Researcher: The site includes a leucine at the very tip of the target's C-terminal tail. The target is an enoyl-CoA hydratase/isomerase family protein from Sarcocystidae, and the binder is a 70-residue helical minibinder.

Target: MGVRSSESTPRLDGPDGDGVFTLHLGRDENRITRSAIAELHRALDQIERSTGPAACVLCSSGKFFCNGLSITELSSESEEFLRSFQQLLKRLLGFPVPLVAAINGHAFGGGAMLACVCDYRVMRKDRGFLCVNEVLIGLPLTPGMCAVIQSKIDRSLWTSTMLRGQRWTGTEALAARIVDNVAVGDAEVLKTARRLAASVAAFGENRVVYGSIKREIYARELRALDEGNGSAAEFIEQMKGNAPAATPKL

Starting binder: DDDDDEDDRRLNRRIRRRLERILRRVRNGEPDPEVRRDYLIVLIEIVNNNPELPDDILELAMRAIAALRR

Backbone model:
């Protein structure tokens, strides 16, 4: 519990005896910052250097899985920040080891994208939404961000998901095939995700083959993640500032 | 949990009133880019800090954000 507890504090545990790593995002809002991106890359380096069966569970505790990008960091040096986040998404989407998202709670915006870059999703049934909320807060999606969502959410659901900002519960997401399983409570979500990760860790042993197949599956999405900000550039300019002014009195 | 529900309702009423005030201030646009950015940041934070916001209150935030887009 430190100052700015809303920020993600990534930490890697494992692997366990089945080759399963656990990558924790934190215990509060788990907003993605530049520092969190750097820590996530270091965790991914450790996983890639390992040998033998491997899979990774991406998880959180508390009310949120991930509440998206830090608004503070988005409002300063926005282009570089969004590029670094898109490169993280690219690395995860093409990661040569199975990834399982253990969605314990709210996964919003960039948090929904983190869930979608994983190969599998297990979601808490009784609390939390998966939500691509950019339309609700007046943000366009970059080409890469849009492509990540499209890679895991059926085309018939794109309007409700991205143009209406539907807040998907675990039950709804399971019925829509957005998530692979649901569970009641944080502990059971994590346990179910680890069980799934263990069941697929053998596929991660051949990093070269697993990664090569993912690069073919996601070739379009990986290219889109390199295309920069697209139409989001105008909004990024509106968000830029040198220092935050005092909150308007209202 | 019962206390949480009552706290949520009080919070939602405060957020609604705040959003209504902001919308009234900005419904005809805001020409100053710095003030516009400050309002946009505030509105985005209200929505992001309240993921369970009722749809009707969320719509107020969306309308205020739209008004600030020139």
């Amino acid at each position: 519990m430190g100052v700015r507890s809303s920020e993600s504090t990534p930490r890697l545990d494992g692997p366990d005896g089945d080759g399963v790593f656990t990558l924790h995002l934190g215990r509060d809002e788990n907003r993605i910052t530049r520092s969190a991106i750097a820590e996530l890359h270091r965790a991914l380096d450790q996983i890639e250097r390992s040998t033998g069966p491997a899979a990774c569970v991406l998880c959180s505790s508390g009310k949120f899985f991930c509440n998206g990008l830090s608004i503070t960091e988005l409002s300063s040096e926005s282009e570089e920040f969004l590029r670094s986040f898109q490169q993280l998404l690219k690395r995860l989407l093409g990661f040569p080891v199975p990834l399982v998202a253990a969605i314990n709670g709210h996964a919003f915006g960039g948090g929904a994208m983190l869930a979608c870059v994983c190969d599998y999703r297990v979601m808490r049934k009784d609390r939390g939404f998966l939500c691509v909320n950019e339309v609700l807060i007046g943000l366009p999606l970059t080409p890469g961000m849009c492509a990540v969502i499209q890679s895991k959410i059926d085309r018939s659901l794109w309007t409700s998901t991205m143009l209406r900002g539907q807040r998907w519960t675990g039950t709804e997401a399971l019925a829509a095939r957005i998530v692979d399983n649901v569970a009641v409570g944080d502990a059971e979500v994590l346990k179910t995700a680890r069980r799934l990760a263990a069941s697929v860790a053998a596929f991660g042993e051949n990093r070269v083959v697993y990664g090569s197949i993912k690069r073919e599956i996601y070739a379009r999405e990986l290219r889109a993640l390199d295309e920069g900000n697209g139409s989001a550039a105008e909004f990024i300019e509106q968000m830029k500032g040198n220092a935050p002014a005092a909150t308007p009195k209202l | 949990d019962d206390d949480d529900d009552e706290d949520d309702r009080r919070l939602n009423r405060r957020i609604r009133r705040r959003l209504e005030r902001i919308l009234r201030r900005v419904r005809n646009g805001e020409p100053d880019p710095e003030v516009r950015r400050d309002y946009l940041i505030v509105l985005i934070e209200i929505v992001n800090n309240n993921p369970e916001l009722p749809d009707d209150i969320l719509e107020l935030a969306m309308r205020a954000i739209a008004a600030l887009r020139r």

Modeller: Every structure and outcome here is computed by prediction, with no binding measurements behind it.

Researcher: Take p.Ile22Phe, in the binder's first helix. Ile22 rests against that terminal leucine, target Leu250.

Modeller: It is predicted to strengthen binding, and the mutant becomes the working design. Phe22 keeps the contact, while binder Arg37, Asp38 and Tyr39 gain contacts along the target's tail. The larger ring may help settle the tail.

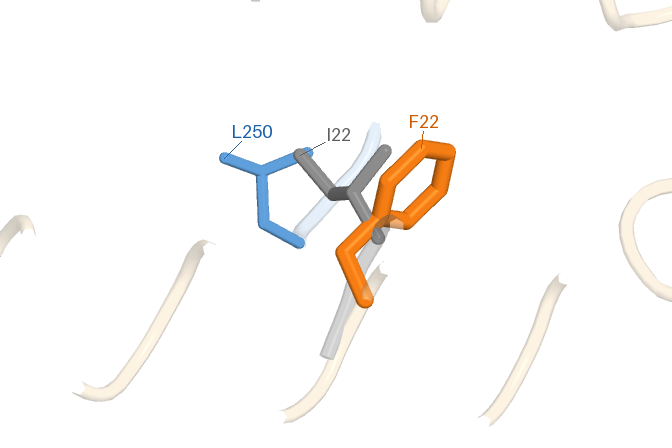
The p.Ile22Phe change beside target Leu250, with the old side chain gray, the new one orange and target residues blue. Dashes in these pictures mark polar contacts in a single prediction; the description keeps to bonds found in a majority of the models.

Researcher: What about p.Glu52Arg? This loop glutamate hydrogen-bonds to target His106 and lies against it and Phe129.

Modeller: The mutant is a poorer predicted binder. Arg52 only grazes target His106, Phe129 and Arg167. Losing the hydrogen bond probably matters, and the positive charge may sit badly near Arg167.

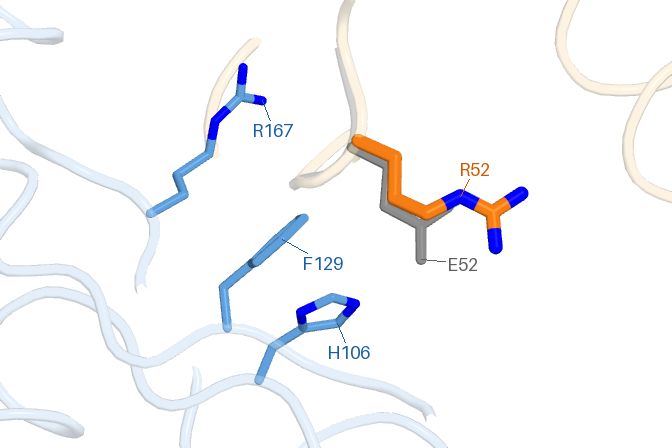
Binder p.Glu52Arg with target His106, Phe129 and Arg167.

Researcher: And p.Leu19Lys with p.Leu58Ala? Leu19, in helix 1, skims target Leu250; Leu58, in helix 3, leans on target Leu136.

Modeller: Together they are predicted to destabilize the complex severely. No reliable binding arrangement emerges, so there are no new contacts to read. Removing two leucines could undermine the fold or the interface, but neither change can be blamed alone.

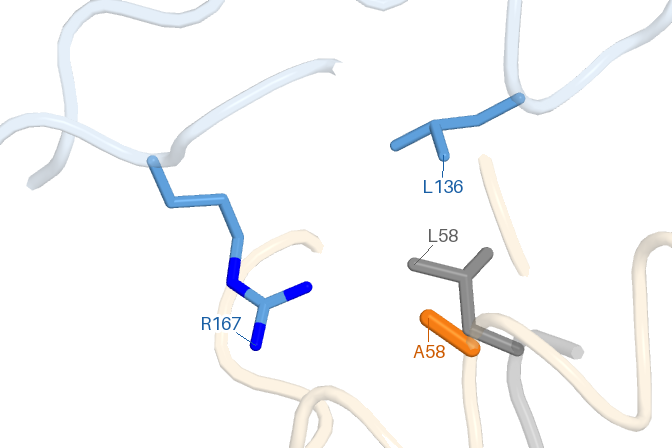
Binder p.Leu58Ala with target Leu136 and Arg167.

Researcher: In helix 2, Asn48 hydrogen-bonds to target Asn133 and, through its backbone, to target Asn67. How does p.Asn48Ile fare?

Modeller: It is predicted to stabilize the complex and joins the working design. Ile48 keeps the backbone bond and trades the Asn133 bond for contact with target Arg31, Ile71 and Ile137. Binder Arg21 also gains a bond to the target's Leu250 backbone. A nonpolar side chain seems better suited to the space beside those isoleucines.

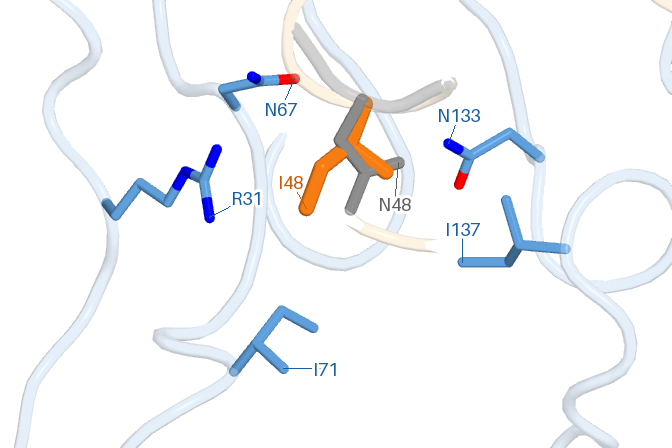
Binder p.Asn48Ile with target Arg31, Asn67, Ile71, Asn133 and Ile137.

Researcher: With Ile48 present, what does the reversal p.Phe22Ile do? The ring currently meets target Leu250.

Modeller: It is predicted to weaken binding, so Phe22 stays. Ile22 still reaches Leu250, but binder Arg37 loses backbone bonds to target Met239 and Asn242, and binder Asp38 leaves target Pro248. Again, the ring appears to support the tail's wider arrangement.

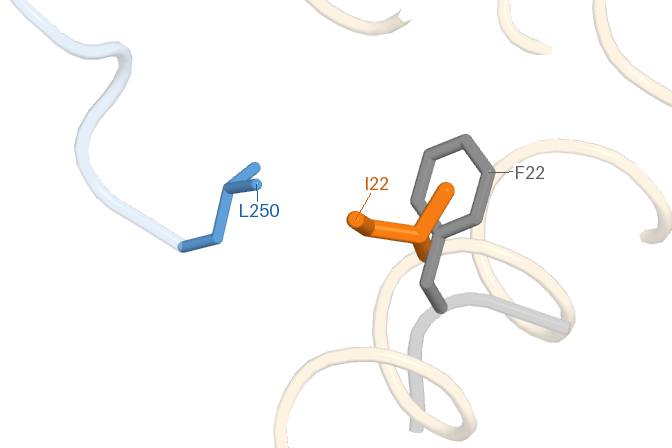
Binder p.Phe22Ile with target Leu250.

Researcher: Consider p.Val42Leu, in helix 2, where valine touches target Pro248 and Leu250.

Modeller: That is predicted to be harmless, but brings no clear gain and is not kept. Leu42 has the same partners, and binder Tyr39 now lies against target Lys249. There seems to be room for another methylene.

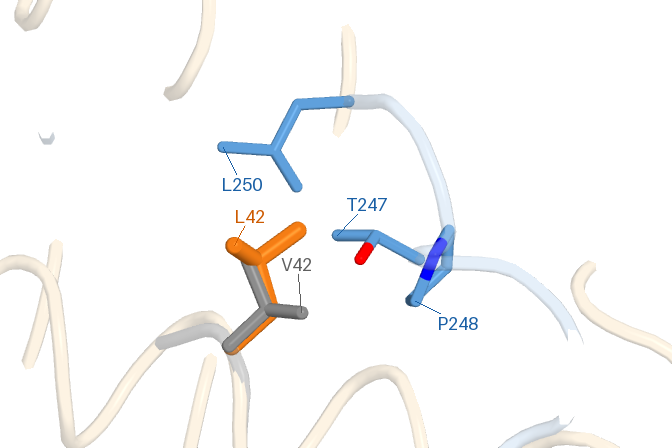
Binder p.Val42Leu with target Thr247, Pro248 and Leu250.

Researcher: What of p.Pro33Glu? This loop proline has no consistent contact with the target.

Modeller: Predicted binding is essentially unchanged, and so is the working design. Glu33 finds no lasting partner either, which probably explains the indifference.

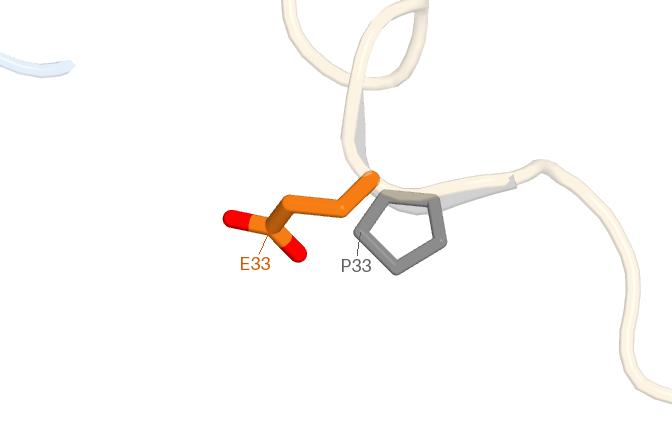
Binder p.Pro33Glu, with no target residue near enough to draw.

Researcher: Tyr39, in helix 2, covers target Pro248 and Leu250 and hydrogen-bonds to the Lys249 backbone. What happens with p.Tyr39Ser?

Modeller: The change is predicted to be harmful. Ser39 makes no sustained target contact, and binder Arg21, Phe22 and Arg25 also lose their hold on the tail's end. The tyrosine probably provides a platform that serine is too small to replace.

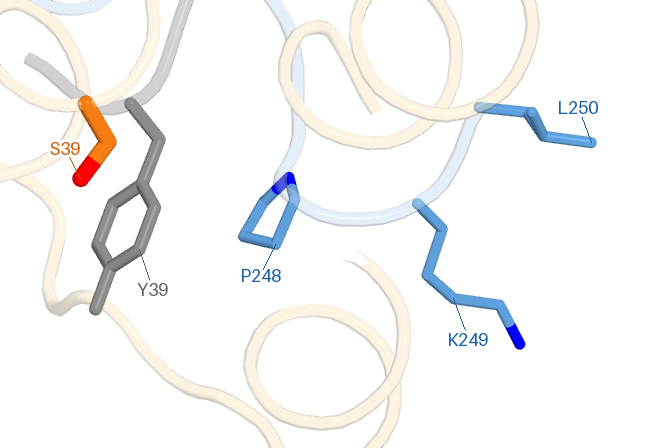
Binder p.Tyr39Ser with target Pro248, Lys249 and Leu250.

Researcher: And p.Leu53Gln, in the loop? Leu53 bonds to target Arg167 through its backbone.

Modeller: This gives a poorer predicted binder. Gln53 retains that bond, though binder Arg21 loses its bond to target Leu250. The local contacts don't explain the result; perhaps leucine helps shape the loop.

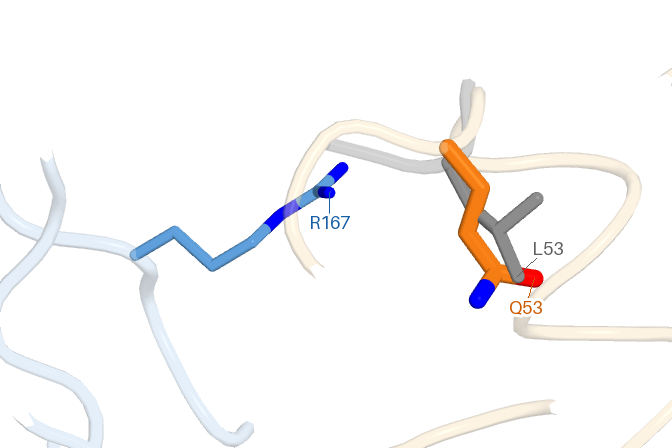
Binder p.Leu53Gln with target Arg167.

Researcher: How about p.Val42Met with p.Glu45Val, both in helix 2? Val42 contacts target Pro248 and Leu250, while Glu45 touches target Ile71 and forms a salt bridge with target Arg31.

Modeller: The pair is predicted to weaken binding. Met42 adds target Lys249 to its partners, and Val45 keeps Ile71 but cannot form the bridge. Binder Tyr39 slips off Leu250, and binder Ile44 off Ile71. The missing bridge is a plausible cause, though neither change is isolated.

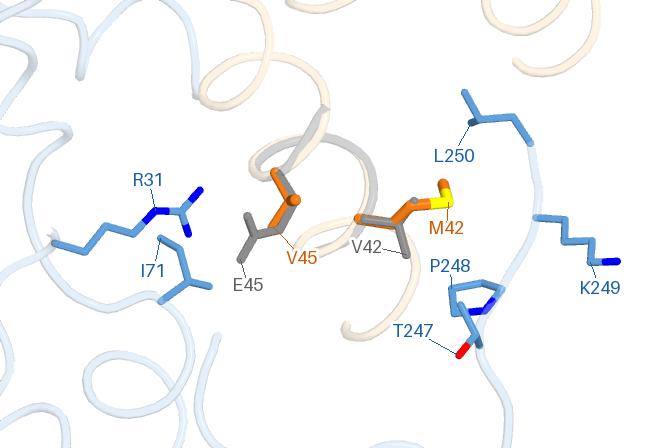
Binder p.Val42Met and p.Glu45Val with target Arg31, Ile71, Thr247, Pro248, Lys249 and Leu250.

Researcher: In helix 1, Arg21 hydrogen-bonds to the backbone of target Leu250. What does p.Arg21Asn do?

Modeller: It is predicted to be harmless, without earning a place in the working design. The shorter Asn21 only brushes Leu250, so that bond appears dispensable.

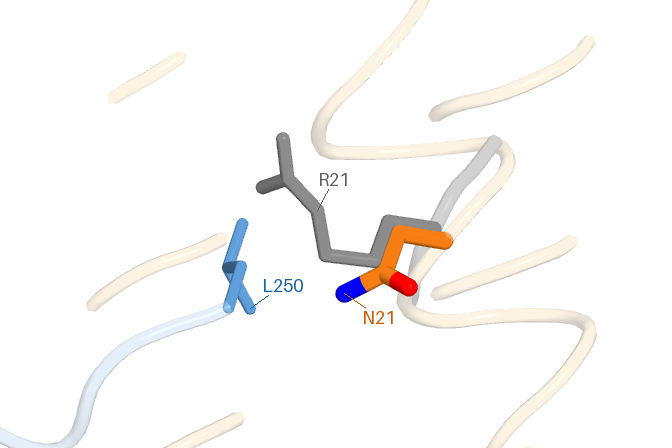
Binder p.Arg21Asn with target Leu250.

Researcher: What about p.Leu58Phe, at the helix 3 contact with target Leu136?

Modeller: The prediction is that it destabilizes the complex. Phe58 lies against target Arg167 instead of Leu136, although binder Arg69 gains contact with target Gly138. The ring may fit poorly where leucine sits.

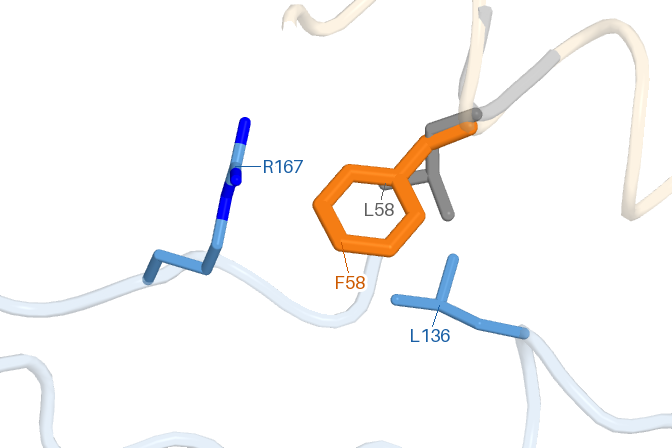
Binder p.Leu58Phe with target Leu136 and Arg167.

Researcher: And p.Leu58Ile, replacing the same leucine against target Leu136?

Modeller: Its predicted effect is neutral, so Leu58 remains. Ile58 preserves the Leu136 contact; binder Arg69 gains target Gly138, and binder Arg21 loses its tail bond. A leucine-sized aliphatic side chain seems to be what this spot needs.

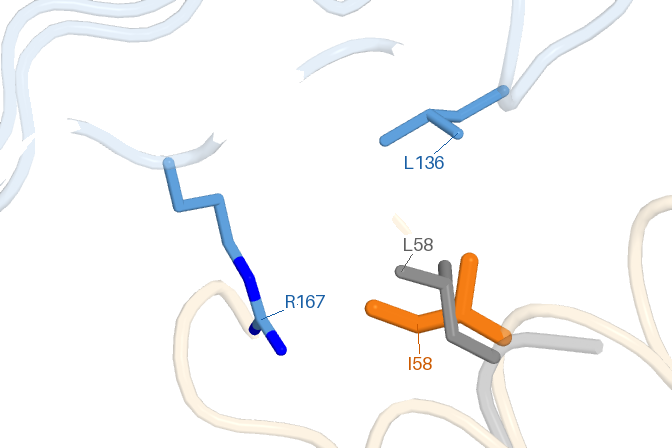
Binder p.Leu58Ile with target Leu136 and Arg167.

Researcher: How does p.Tyr39Asp compare? The tyrosine engages target Pro248, Lys249 and Leu250.

Modeller: The mutant is a poorer predicted binder than the working design. Asp39 retains only Pro248, while binder Arg37 loses bonds to target Met239 and Asn242, and binder Asp38 leaves target Pro244. Like serine, aspartate probably offers too little surface to hold the tail.

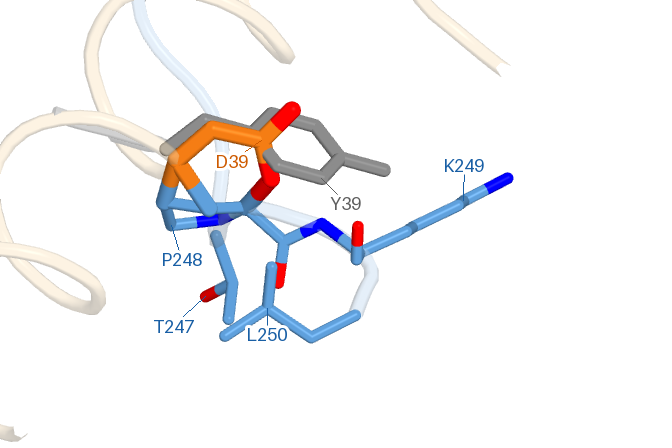
Binder p.Tyr39Asp with target Thr247, Pro248, Lys249 and Leu250.

Researcher: Take p.Asn49Arg with p.Arg69Gln. Asn49, in helix 2, hydrogen-bonds to target Arg31; Arg69, in helix 3, has no persistent target contact.

Modeller: Together they are predicted to be helpful, and both enter the working design. Gln69 nestles against target Gly138 and hydrogen-bonds to its backbone and to target Gln238. Arg49 puts a positive charge near Arg31, which would normally repel it. The glutamine's bonds may outweigh that, but the two contributions cannot be separated.

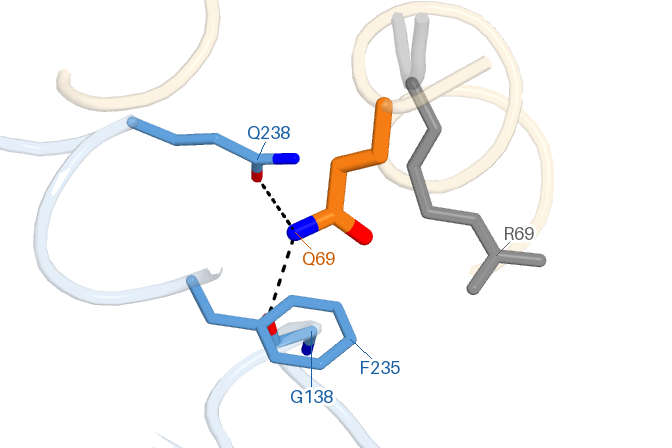
Binder p.Arg69Gln with target Gly138, Phe235 and Gln238.

Researcher: What about p.Arg18Pro with p.Leu53Pro? Arg18, in helix 1, just reaches target Leu250, and Leu53 has its backbone bond to target Arg167.

Modeller: They are predicted to weaken binding greatly. Pro18 still skims Leu250, but Pro53 loses the bond and hardly meets Arg167. Binder Arg25 and Ile48 also lose contacts, and new salt bridges from binder Asp4 and Asp8 to target Arg127 and Lys63 don't compensate. Proline lacks a backbone NH and distorts helices, so either change could be responsible.

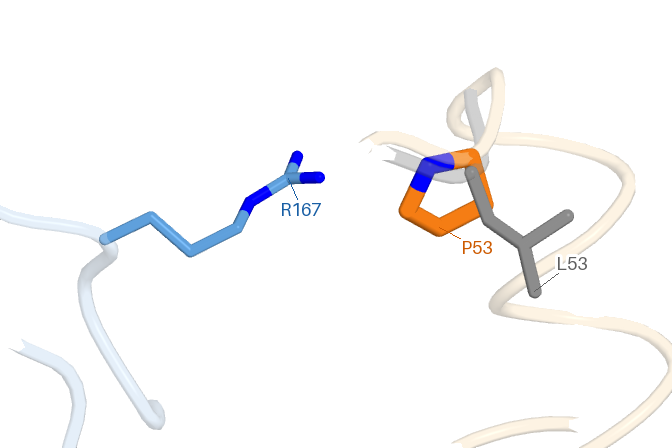
Binder p.Leu53Pro with target Arg167.

Researcher: And p.Glu52Pro? The loop glutamate sits against target His106 and hydrogen-bonds to it.

Modeller: That is predicted to be harmful. Pro52 contacts target Phe129 instead, and the backbone bond from binder Pro51 switches from target Arg167 to target Lys63. As with arginine, the His106 bond disappears, suggesting that it helps position the loop.

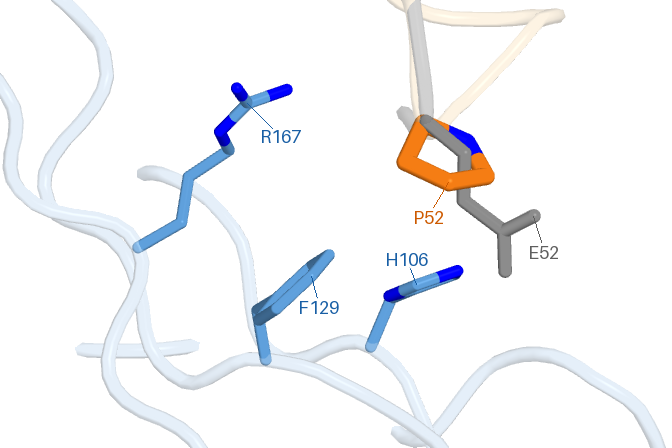
Binder p.Glu52Pro with target His106, Phe129 and Arg167.

Researcher: Which design comes out best overall?

Modeller: The one carrying p.Ile22Phe, p.Asn48Ile, p.Asn49Arg and p.Arg69Gln. It is a far better predicted binder than the start, with a confidently modelled interface.

Final binder: DDDDDEDDRRLNRRIRRRLERFLRRVRNGEPDPEVRRDYLIVLIEIVIRNPELPDDILELAMRAIAALQR

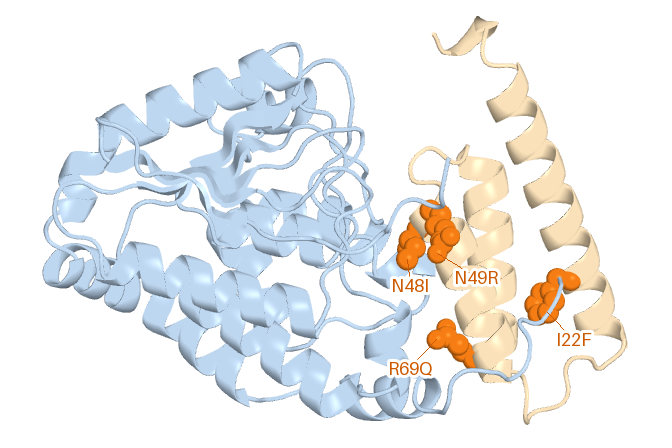
The final complex, with the target pale blue, the binder pale orange and side chains that differ from the start as orange spheres.

Researcher: So what does this target want from a binder?

Modeller: The predictions favor aromatic side chains at binder positions 22 and 39, with valine or leucine at 42, to hold the target's Pro248 to Leu250 tail. Binder Arg37 bonds to the target backbone just upstream. They also favor nonpolar cover for target Ile71, Leu136 and Ile137: isoleucine at binder position 48 and leucine or isoleucine at 58, alongside Ile44, Val47, Met62 and Ile65.

In the binder's loop, they favor Glu52 facing target His106 and leucine at 53, with Pro51 against target Phe64, His106 and Phe108. Binder Glu45 opposite target Arg31, and the Arg49 and Gln69 pair, look worth keeping, though that evidence comes from combined changes.

Binder positions 21 and 33 tolerate the replacements tried. The predictions argue against small polar residues at 39, phenylalanine at 58, arginine or proline at 52 and glutamine at 53, and most strongly against combining Lys19 with Ala58 or Pro18 with Pro53.